# Editing a nanobody against a Bacillota PIN domain

Target, a PIN domain from Bacillota: MTAVIDTCVIIDALQSREPFSADAQKLFLAVSNRQFDGILTAKSITDIFYILRRSLHNDALTKECIHKLFVLFDIADTFAVDCQIALGAQTKDYEDAVMIETAKRIGADCIITRNLKDYTAVGIPVYSPADFLSRLTENE

Starting nanobody, numbered sequentially along the chain: QVQLVESGGALVQPGGSLRLSCAASGFSVKNKNARWYRQAPGKEREWVAGMVGLLGVISYEDSVKGRFTISRDDARNTVYLQMNSLKPEDTAVYYCNVLFGRDYWGQGTQVTVSS

In silico complex, binder last:
Amino acid sequence: MTAVIDTCVIIDALQSREPFSADAQKLFLAVSNRQFDGILTAKSITDIFYILRRSLHNDALTKECIHKLFVLFDIADTFAVDCQIALGAQTKDYEDAVMIETAKRIGADCIITRNLKDYTAVGIPVYSPADFLSRLTENE
Amino acid sequence: QVQLVESGGALVQPGGSLRLSCAASGFSVKNKNARWYRQAPGKEREWVAGMVGLLGVISYEDSVKGRFTISRDDARNTVYLQMNSLKPEDTAVYYCNVLFGRDYWGQGTQVTVSS
């Protein structure tokens, strides 16, 4: 099972953001144990760097985190065509629409995000971290 | 509530060693981001060492690399800074910082390296 993971979920795990961090950190454990294939977009990698650098206050430490993300997750390219198609999407947030188009183009099974309300009628299954984890346990 | 308490600061001769402790209460340090900063008189607070706990990655400021080691003891809920080959330029108040949604700071511990 392959899942594209929203940037905010990764940040929730890495910065221990309550109340979201526990389930987000369980996703890291599940990926590390090879229970599913976690995918981050190249666009998300740049967002993660920006956000982490502001809190870690050190470029080298932030780059080492990014290296580790490349080890744990598959990184999918964000194409210009994803951005172009996203211009016509019904999704209110353009950046979310770009991620959705990347997920569809690469044939991911689902998207994992905590902002479920923003992902109605997107043409690919969308789960919260908690819902996704429950599905892994049931299918084990 | 959340508290961080540093200890272990002392007066030491050049070439000496110290271990600083940062004891946490109100939350677990496991999988948290921990950092050590220092501030010399009349200077800006500077980053010394950092750990991203979930990923197990660690980095050091160049002037302390090879001399200082950050570590964590989950059973004691404590973050450490082992400081070896101390130099007068290491003289500062050392602060522990842990990110748990937001930044939490200790009160600091004084390290003085003098002949």

All structures and binding effects described here were predicted by computer, not measured.

## L54A

Binder Leu54, in CDR2, packed against the target's Ala13, Leu14, Gln25 and Phe28, and L54A cut it back to a methyl group. The predicted binding outlook was strongly negative. No reliable binding pose emerged, suggesting that the complex depended on leucine filling this largely hydrophobic site.

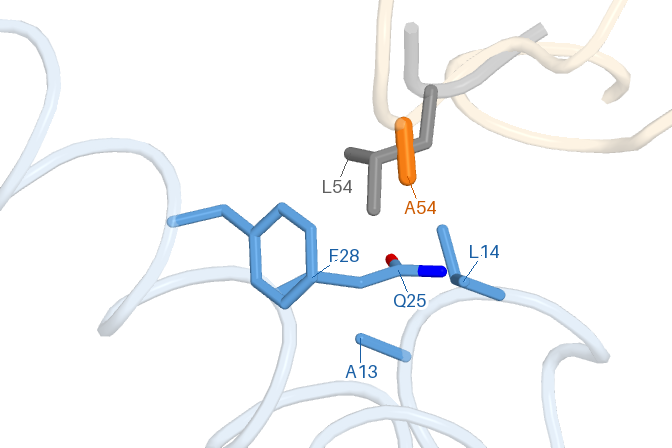
L54A beside target Ala13, Leu14, Gln25 and Phe28, with the old side chain gray, the new one orange and target residues blue. These views use one predicted model apiece and draw its polar contacts as dashes; the text counts only contacts that most of the models share.

## V57S

V57S put a small polar residue in place of CDR2's Val57, which lay against target Leu61, Glu64, Cys65 and Lys68. Relative to the starting design, the predicted interaction was weaker.

Serine kept only the Glu64 and Cys65 contacts. The backbone of binder Leu55 and Gly56 gained hydrogen bonds to target Lys68, and binder Ser59 reached target Ala60, but these apparently did not repay the lost nonpolar packing.

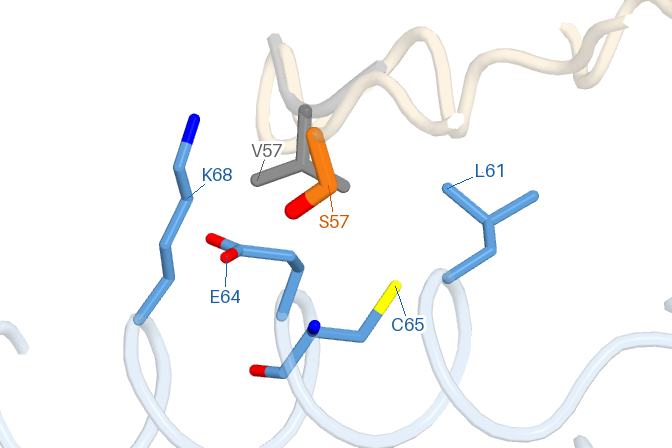
V57S with target Leu61, Glu64, Cys65 and Lys68.

## N31Q

Binder Asn31, in CDR1, only grazed target Ser16 and Gln25, and N31Q lengthened it by one methylene. The takeaway was that predicted binding deteriorated.

Glutamine brushed the same residues, while the hydrogen bond from binder Tyr37 to target His57 disappeared. The longer side chain may have nudged the binder's position, though its own contacts offered no explanation.

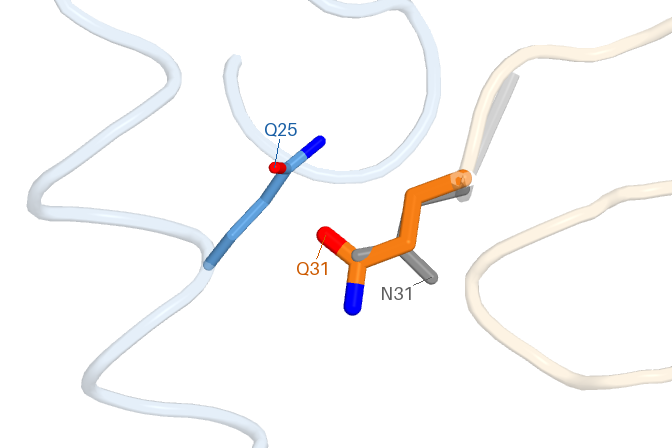
N31Q near target Gln25.

## F100T

F100T replaced CDR3's Phe100, which rested on target Glu18, with a small polar residue. The binder was now predicted to bind more readily, and this became the best design so far.

Thr100 made only glancing contact with target Gln15 and Ser16, so new packing did not explain the gain. A large hydrophobic ring may simply have been a poor neighbor for a charged glutamate.

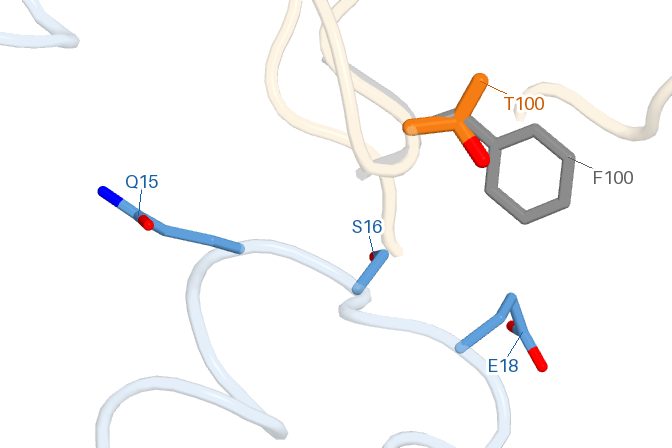
F100T with target Gln15, Ser16 and Glu18.

## V52N

Binder Val52, in CDR2, sat against target Leu56, Leu61 and Cys65. After V52N, the model showed a large loss in affinity relative to the F100T design and gave no dependable pose. Burying an amide among these nonpolar side chains would probably cost it its bonds to water with little in return.

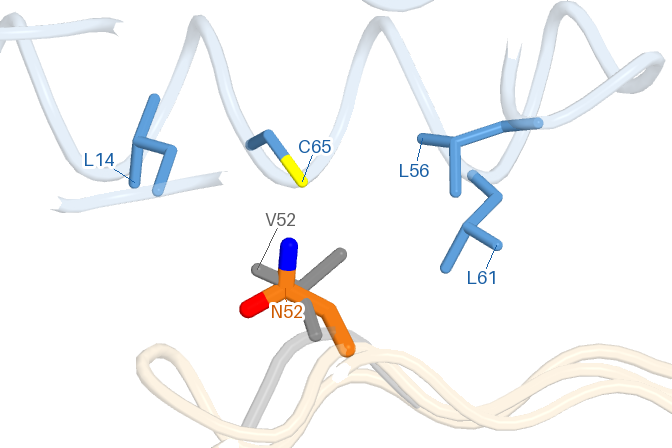
V52N with target Leu14, Leu56, Leu61 and Cys65.

## V57F

In the best design so far, binder Val57 contacted target Glu64, Cys65 and Lys68, and V57F introduced an aromatic ring there. The computed outlook for binding was sharply negative, with no trustworthy placement on the target. Taken with V57S, this suggested a site that needed nonpolar contact but had room only for a compact side chain.

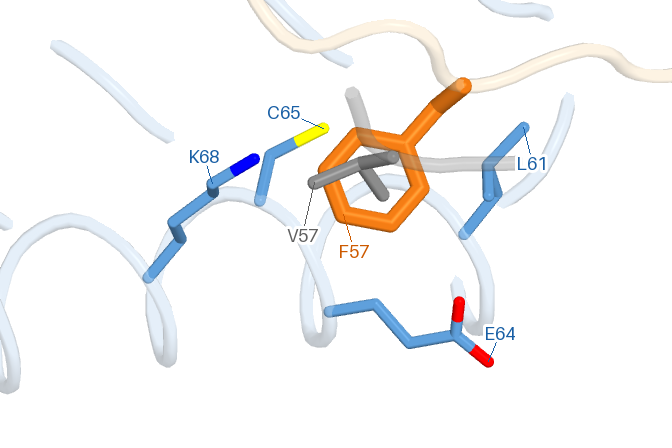
V57F with target Leu61, Glu64, Cys65 and Lys68.

## L99E

L99E placed a negative charge in CDR3, where Leu99 packed against target Gln15. Compared with the best design so far, it made the predicted interaction stronger, and it was carried forward alongside F100T.

Glu99 kept the Gln15 contact without adding another. The reason for the gain was therefore uncertain, although a carboxylate plausibly suited this polar spot better than leucine did.

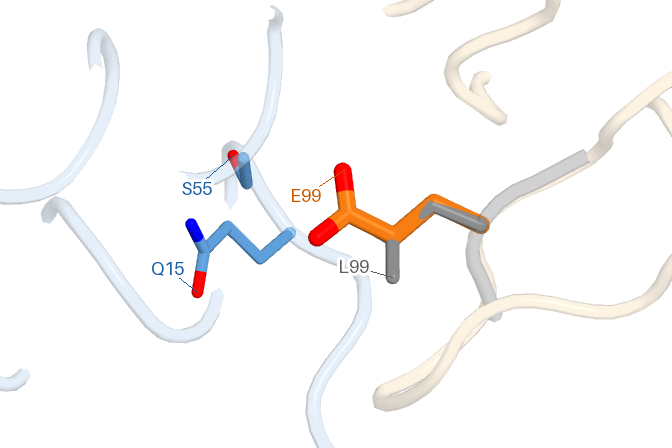
L99E with target Gln15 and Ser55.

## I58L

I58L moved the branch point of CDR2's Ile58, which lay just within reach of target Leu61. Here, predicted binding held steady, and the edit was not kept. Leucine made the same faint contact, so the difference in shape probably mattered little at the interface's edge.

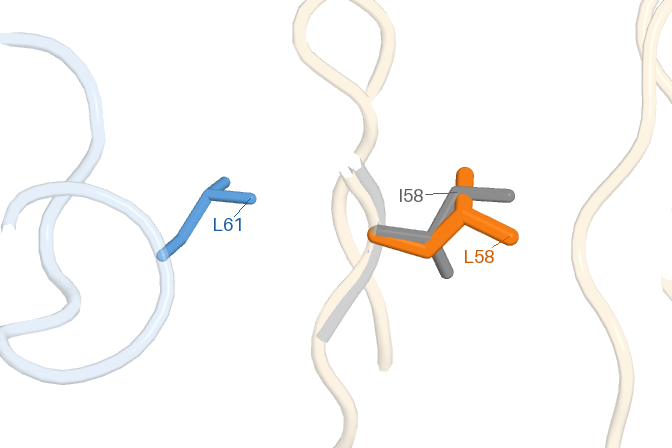
I58L near target Leu61.

## K32W

Binder Lys32, in CDR1, leaned on target Ser16, and K32W exchanged its flexible, charged chain for a rigid indole. The binder was then expected to bind far less readily, and no convincing pose was found. Tryptophan may have been too bulky beside this target loop, though the lost charge could also have mattered.

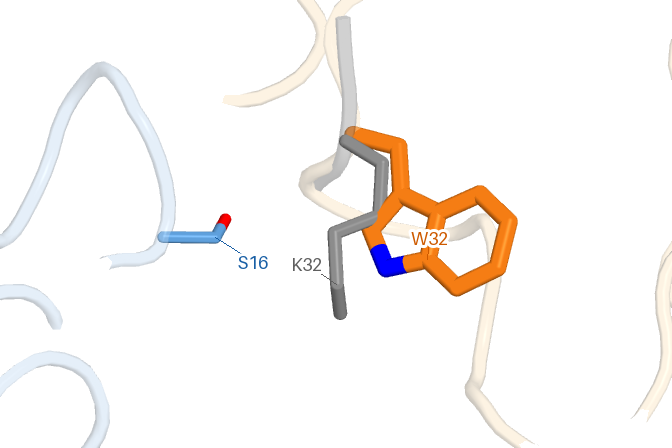
K32W beside target Ser16.

## K30I

K30I made CDR1's Lys30, which had no persistent contact with the target, hydrophobic. After the edit, predicted affinity was about level with the best design so far, which stayed unchanged. Isoleucine found no lasting contact either, consistent with a position outside the interface.

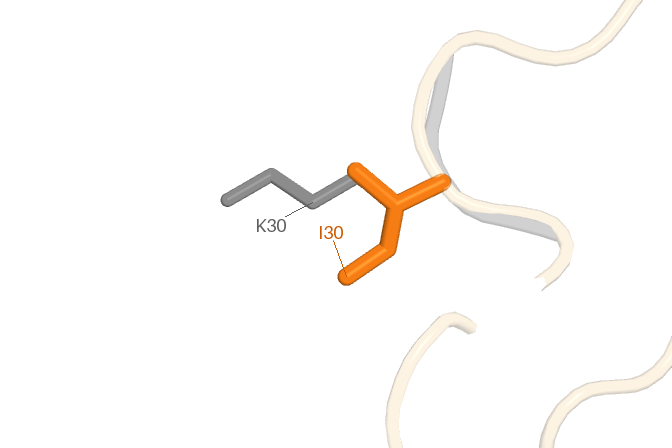
K30I, with no target residue close enough to be drawn.

## G50N

Binder Gly50, in CDR2, came only marginally into contact with target Leu61, and G50N gave it a side chain. The modelled binding outlook was strongly negative.

Asn50 packed on Leu61, but binder Asn33 and Arg35 lost their packing on target Leu56, and binder Tyr37 lost its hydrogen bond to target His57. The added bulk probably wedged the surfaces apart, trading a local contact for a wider fit.

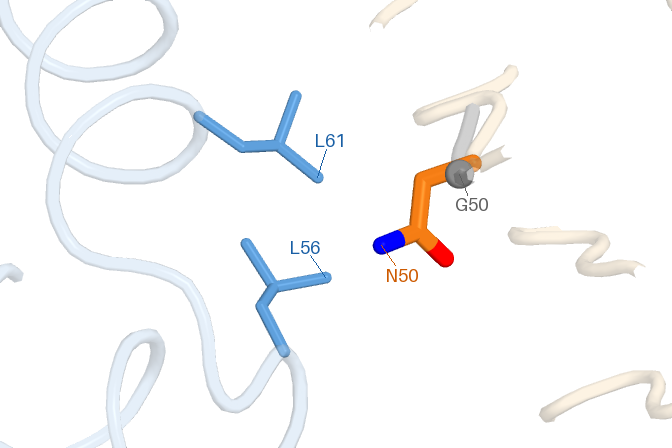
G50N with target Leu56 and Leu61.

## L54I

L54I kept the size and hydrophobicity of binder Leu54, which nestled against target Ala13, Leu14, Gln25 and Phe28, but shifted its branch toward the backbone. Relative to the best design so far, the predicted interaction was much weaker.

Isoleucine no longer reached Ala13. Hydrogen bonds from binder Asn31 to target Gln25 and from binder Tyr37 to target His57 also vanished. Together with L54A, this implied that the site required leucine's shape as well as its volume.

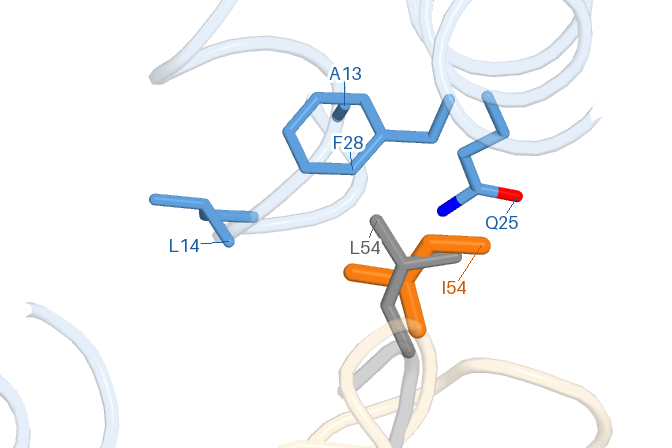
L54I with target Ala13, Leu14, Gln25 and Phe28.

## S59Y

Binder Ser59, in CDR2, touched target Leu61, and S59Y enlarged it while retaining a hydroxyl. The takeaway was that predicted binding improved, so S59Y joined F100T and L99E in the best design so far.

Tyr59 covered target Ala60 as well as Leu61, and binder Glu99 gained a hydrogen bond to target Ser55. Tyrosine may have seated the whole binder more favorably, although the contacts did not establish which of its features was responsible.

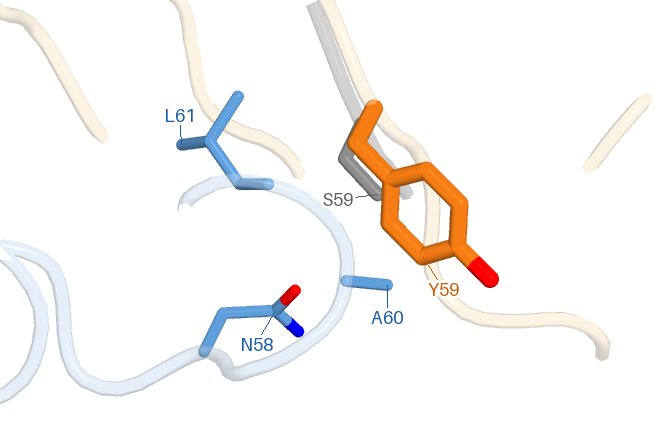
S59Y with target Asn58, Ala60 and Leu61.

## V52I

V52I added one carbon to binder Val52, which packed against target Leu56, Leu61 and Cys65. The binder was now computed to bind less readily.

Isoleucine kept those partners, but binder Leu55 lost contact with target Cys65, and binder Val57 with target Leu61. The extra carbon likely displaced these neighbors. Considering V52N as well, the position seemed to need a side chain both nonpolar and small.

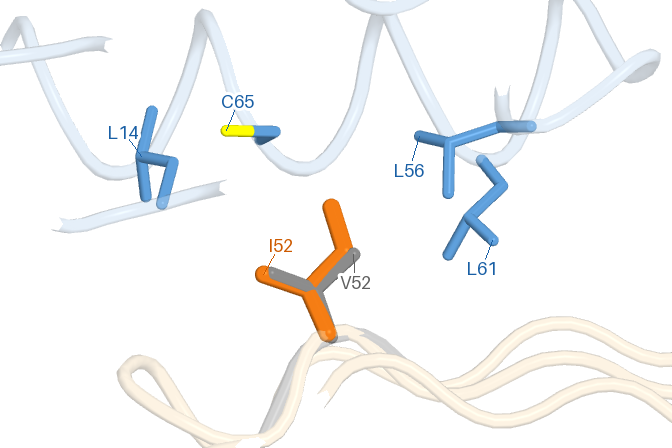
V52I with target Leu14, Leu56, Leu61 and Cys65.

## L54Y

L54Y set a phenol ring where binder Leu54 met target Ala13, Leu14, Gln25 and Phe28. After the edit, predicted affinity fell far below that of the best design so far.

Tyr54 packed on Gln25 and Phe28 and hydrogen-bonded to the Gln25 backbone, but left Ala13 and Leu14. Elsewhere, the backbone of binder Asn31 bonded to target Ser16, while binder Arg35 bonded to target His57 and binder Tyr37 packed on it. However, Asn31 lost its bond to target Gln25, binder Leu55 left target Phe28, and binder Gly101 lost its backbone bond to target Gln15. Like alanine and isoleucine, tyrosine apparently could not reproduce leucine's fit.

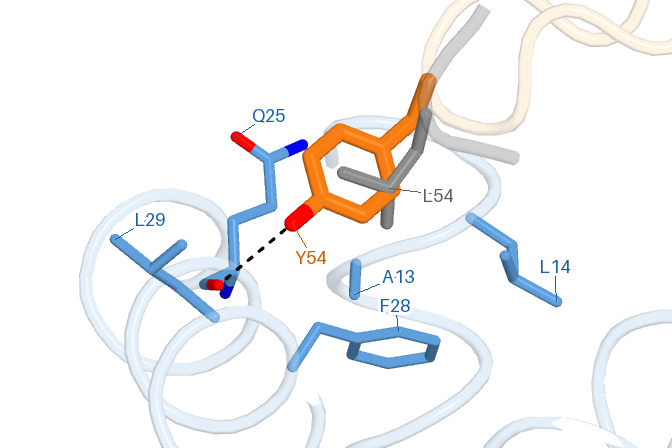
L54Y with target Ala13, Leu14, Gln25, Phe28 and Leu29.

## Y59F

Y59F removed the hydroxyl from binder Tyr59, which lay over target Ala60 and Leu61. The predicted binding outlook was strongly negative, and tyrosine was retained.

Phenylalanine packed on the same residues, so the contacts did not account for the drop. The comparison suggested that the ring alone was insufficient and that the hydroxyl mattered, even though no hydrogen bond from it to the target was seen.

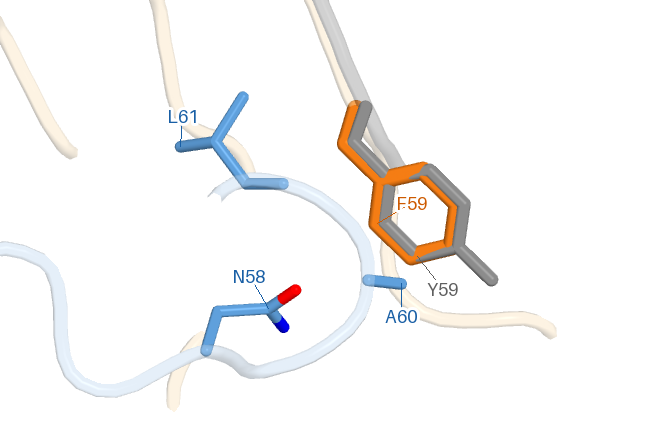
Y59F with target Asn58, Ala60 and Leu61.

## The resulting design

The best design overall carried S59Y/L99E/F100T. It was predicted to bind far better than the starting nanobody, with a confidently modelled interface.

Its sequence: QVQLVESGGALVQPGGSLRLSCAASGFSVKNKNARWYRQAPGKEREWVAGMVGLLGVIYYEDSVKGRFTISRDDARNTVYLQMNSLKPEDTAVYYCNVETGRDYWGQGTQVTVSS

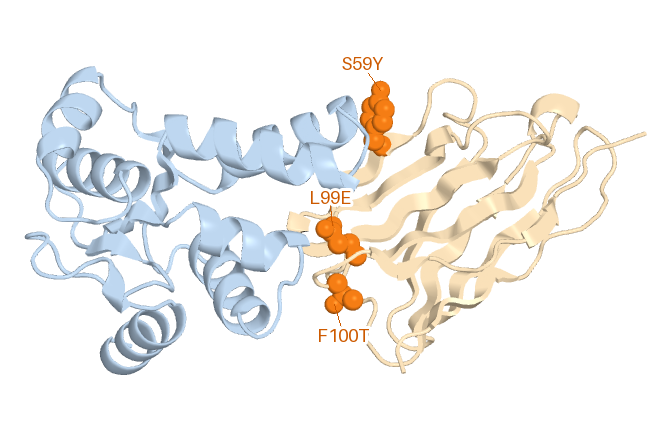
The whole final complex, with the target pale blue, the binder pale orange and the side chains that differ from the start as orange spheres.

## What this target wants from a binder

The predictions favored a closely fitted hydrophobic CDR2. Binder Leu54 filled the site formed by target Ala13, Leu14, Gln25 and Phe28, and none of its replacements came close. Compact valines suited binder positions 52 and 57, against the target surface spanning Leu56, Leu61, Glu64, Cys65 and Lys68. Binder Leu55, never edited, bridged these patches. Glycine was preferred to asparagine at binder position 50, and tyrosine to serine or phenylalanine at 59.

Hydrogen bonds surrounded this core. Binder Asn31 and Tyr37 bonded to target Gln25 and His57, respectively. Binder Asn33, Arg35 and Trp47 bonded to the backbone of target Leu14, Ser55 and Leu56, in that order, and the backbone of binder Gly101 paired with that of target Gln15 and Ser16. Of these binder residues, only Asn31 was varied. In CDR3, the predictions favored polar Glu99 and Thr100 over the original hydrophobic residues, while binder positions 30 and 58 were indifferent to the edits tried.

The predictions argued against polar or larger side chains at binder positions 52 and 57, reshaping Leu54, adding bulk at 31, 32 or 50, and removing the Tyr59 hydroxyl. They favored preserving the fit of the core and changing the residues around its edge selectively.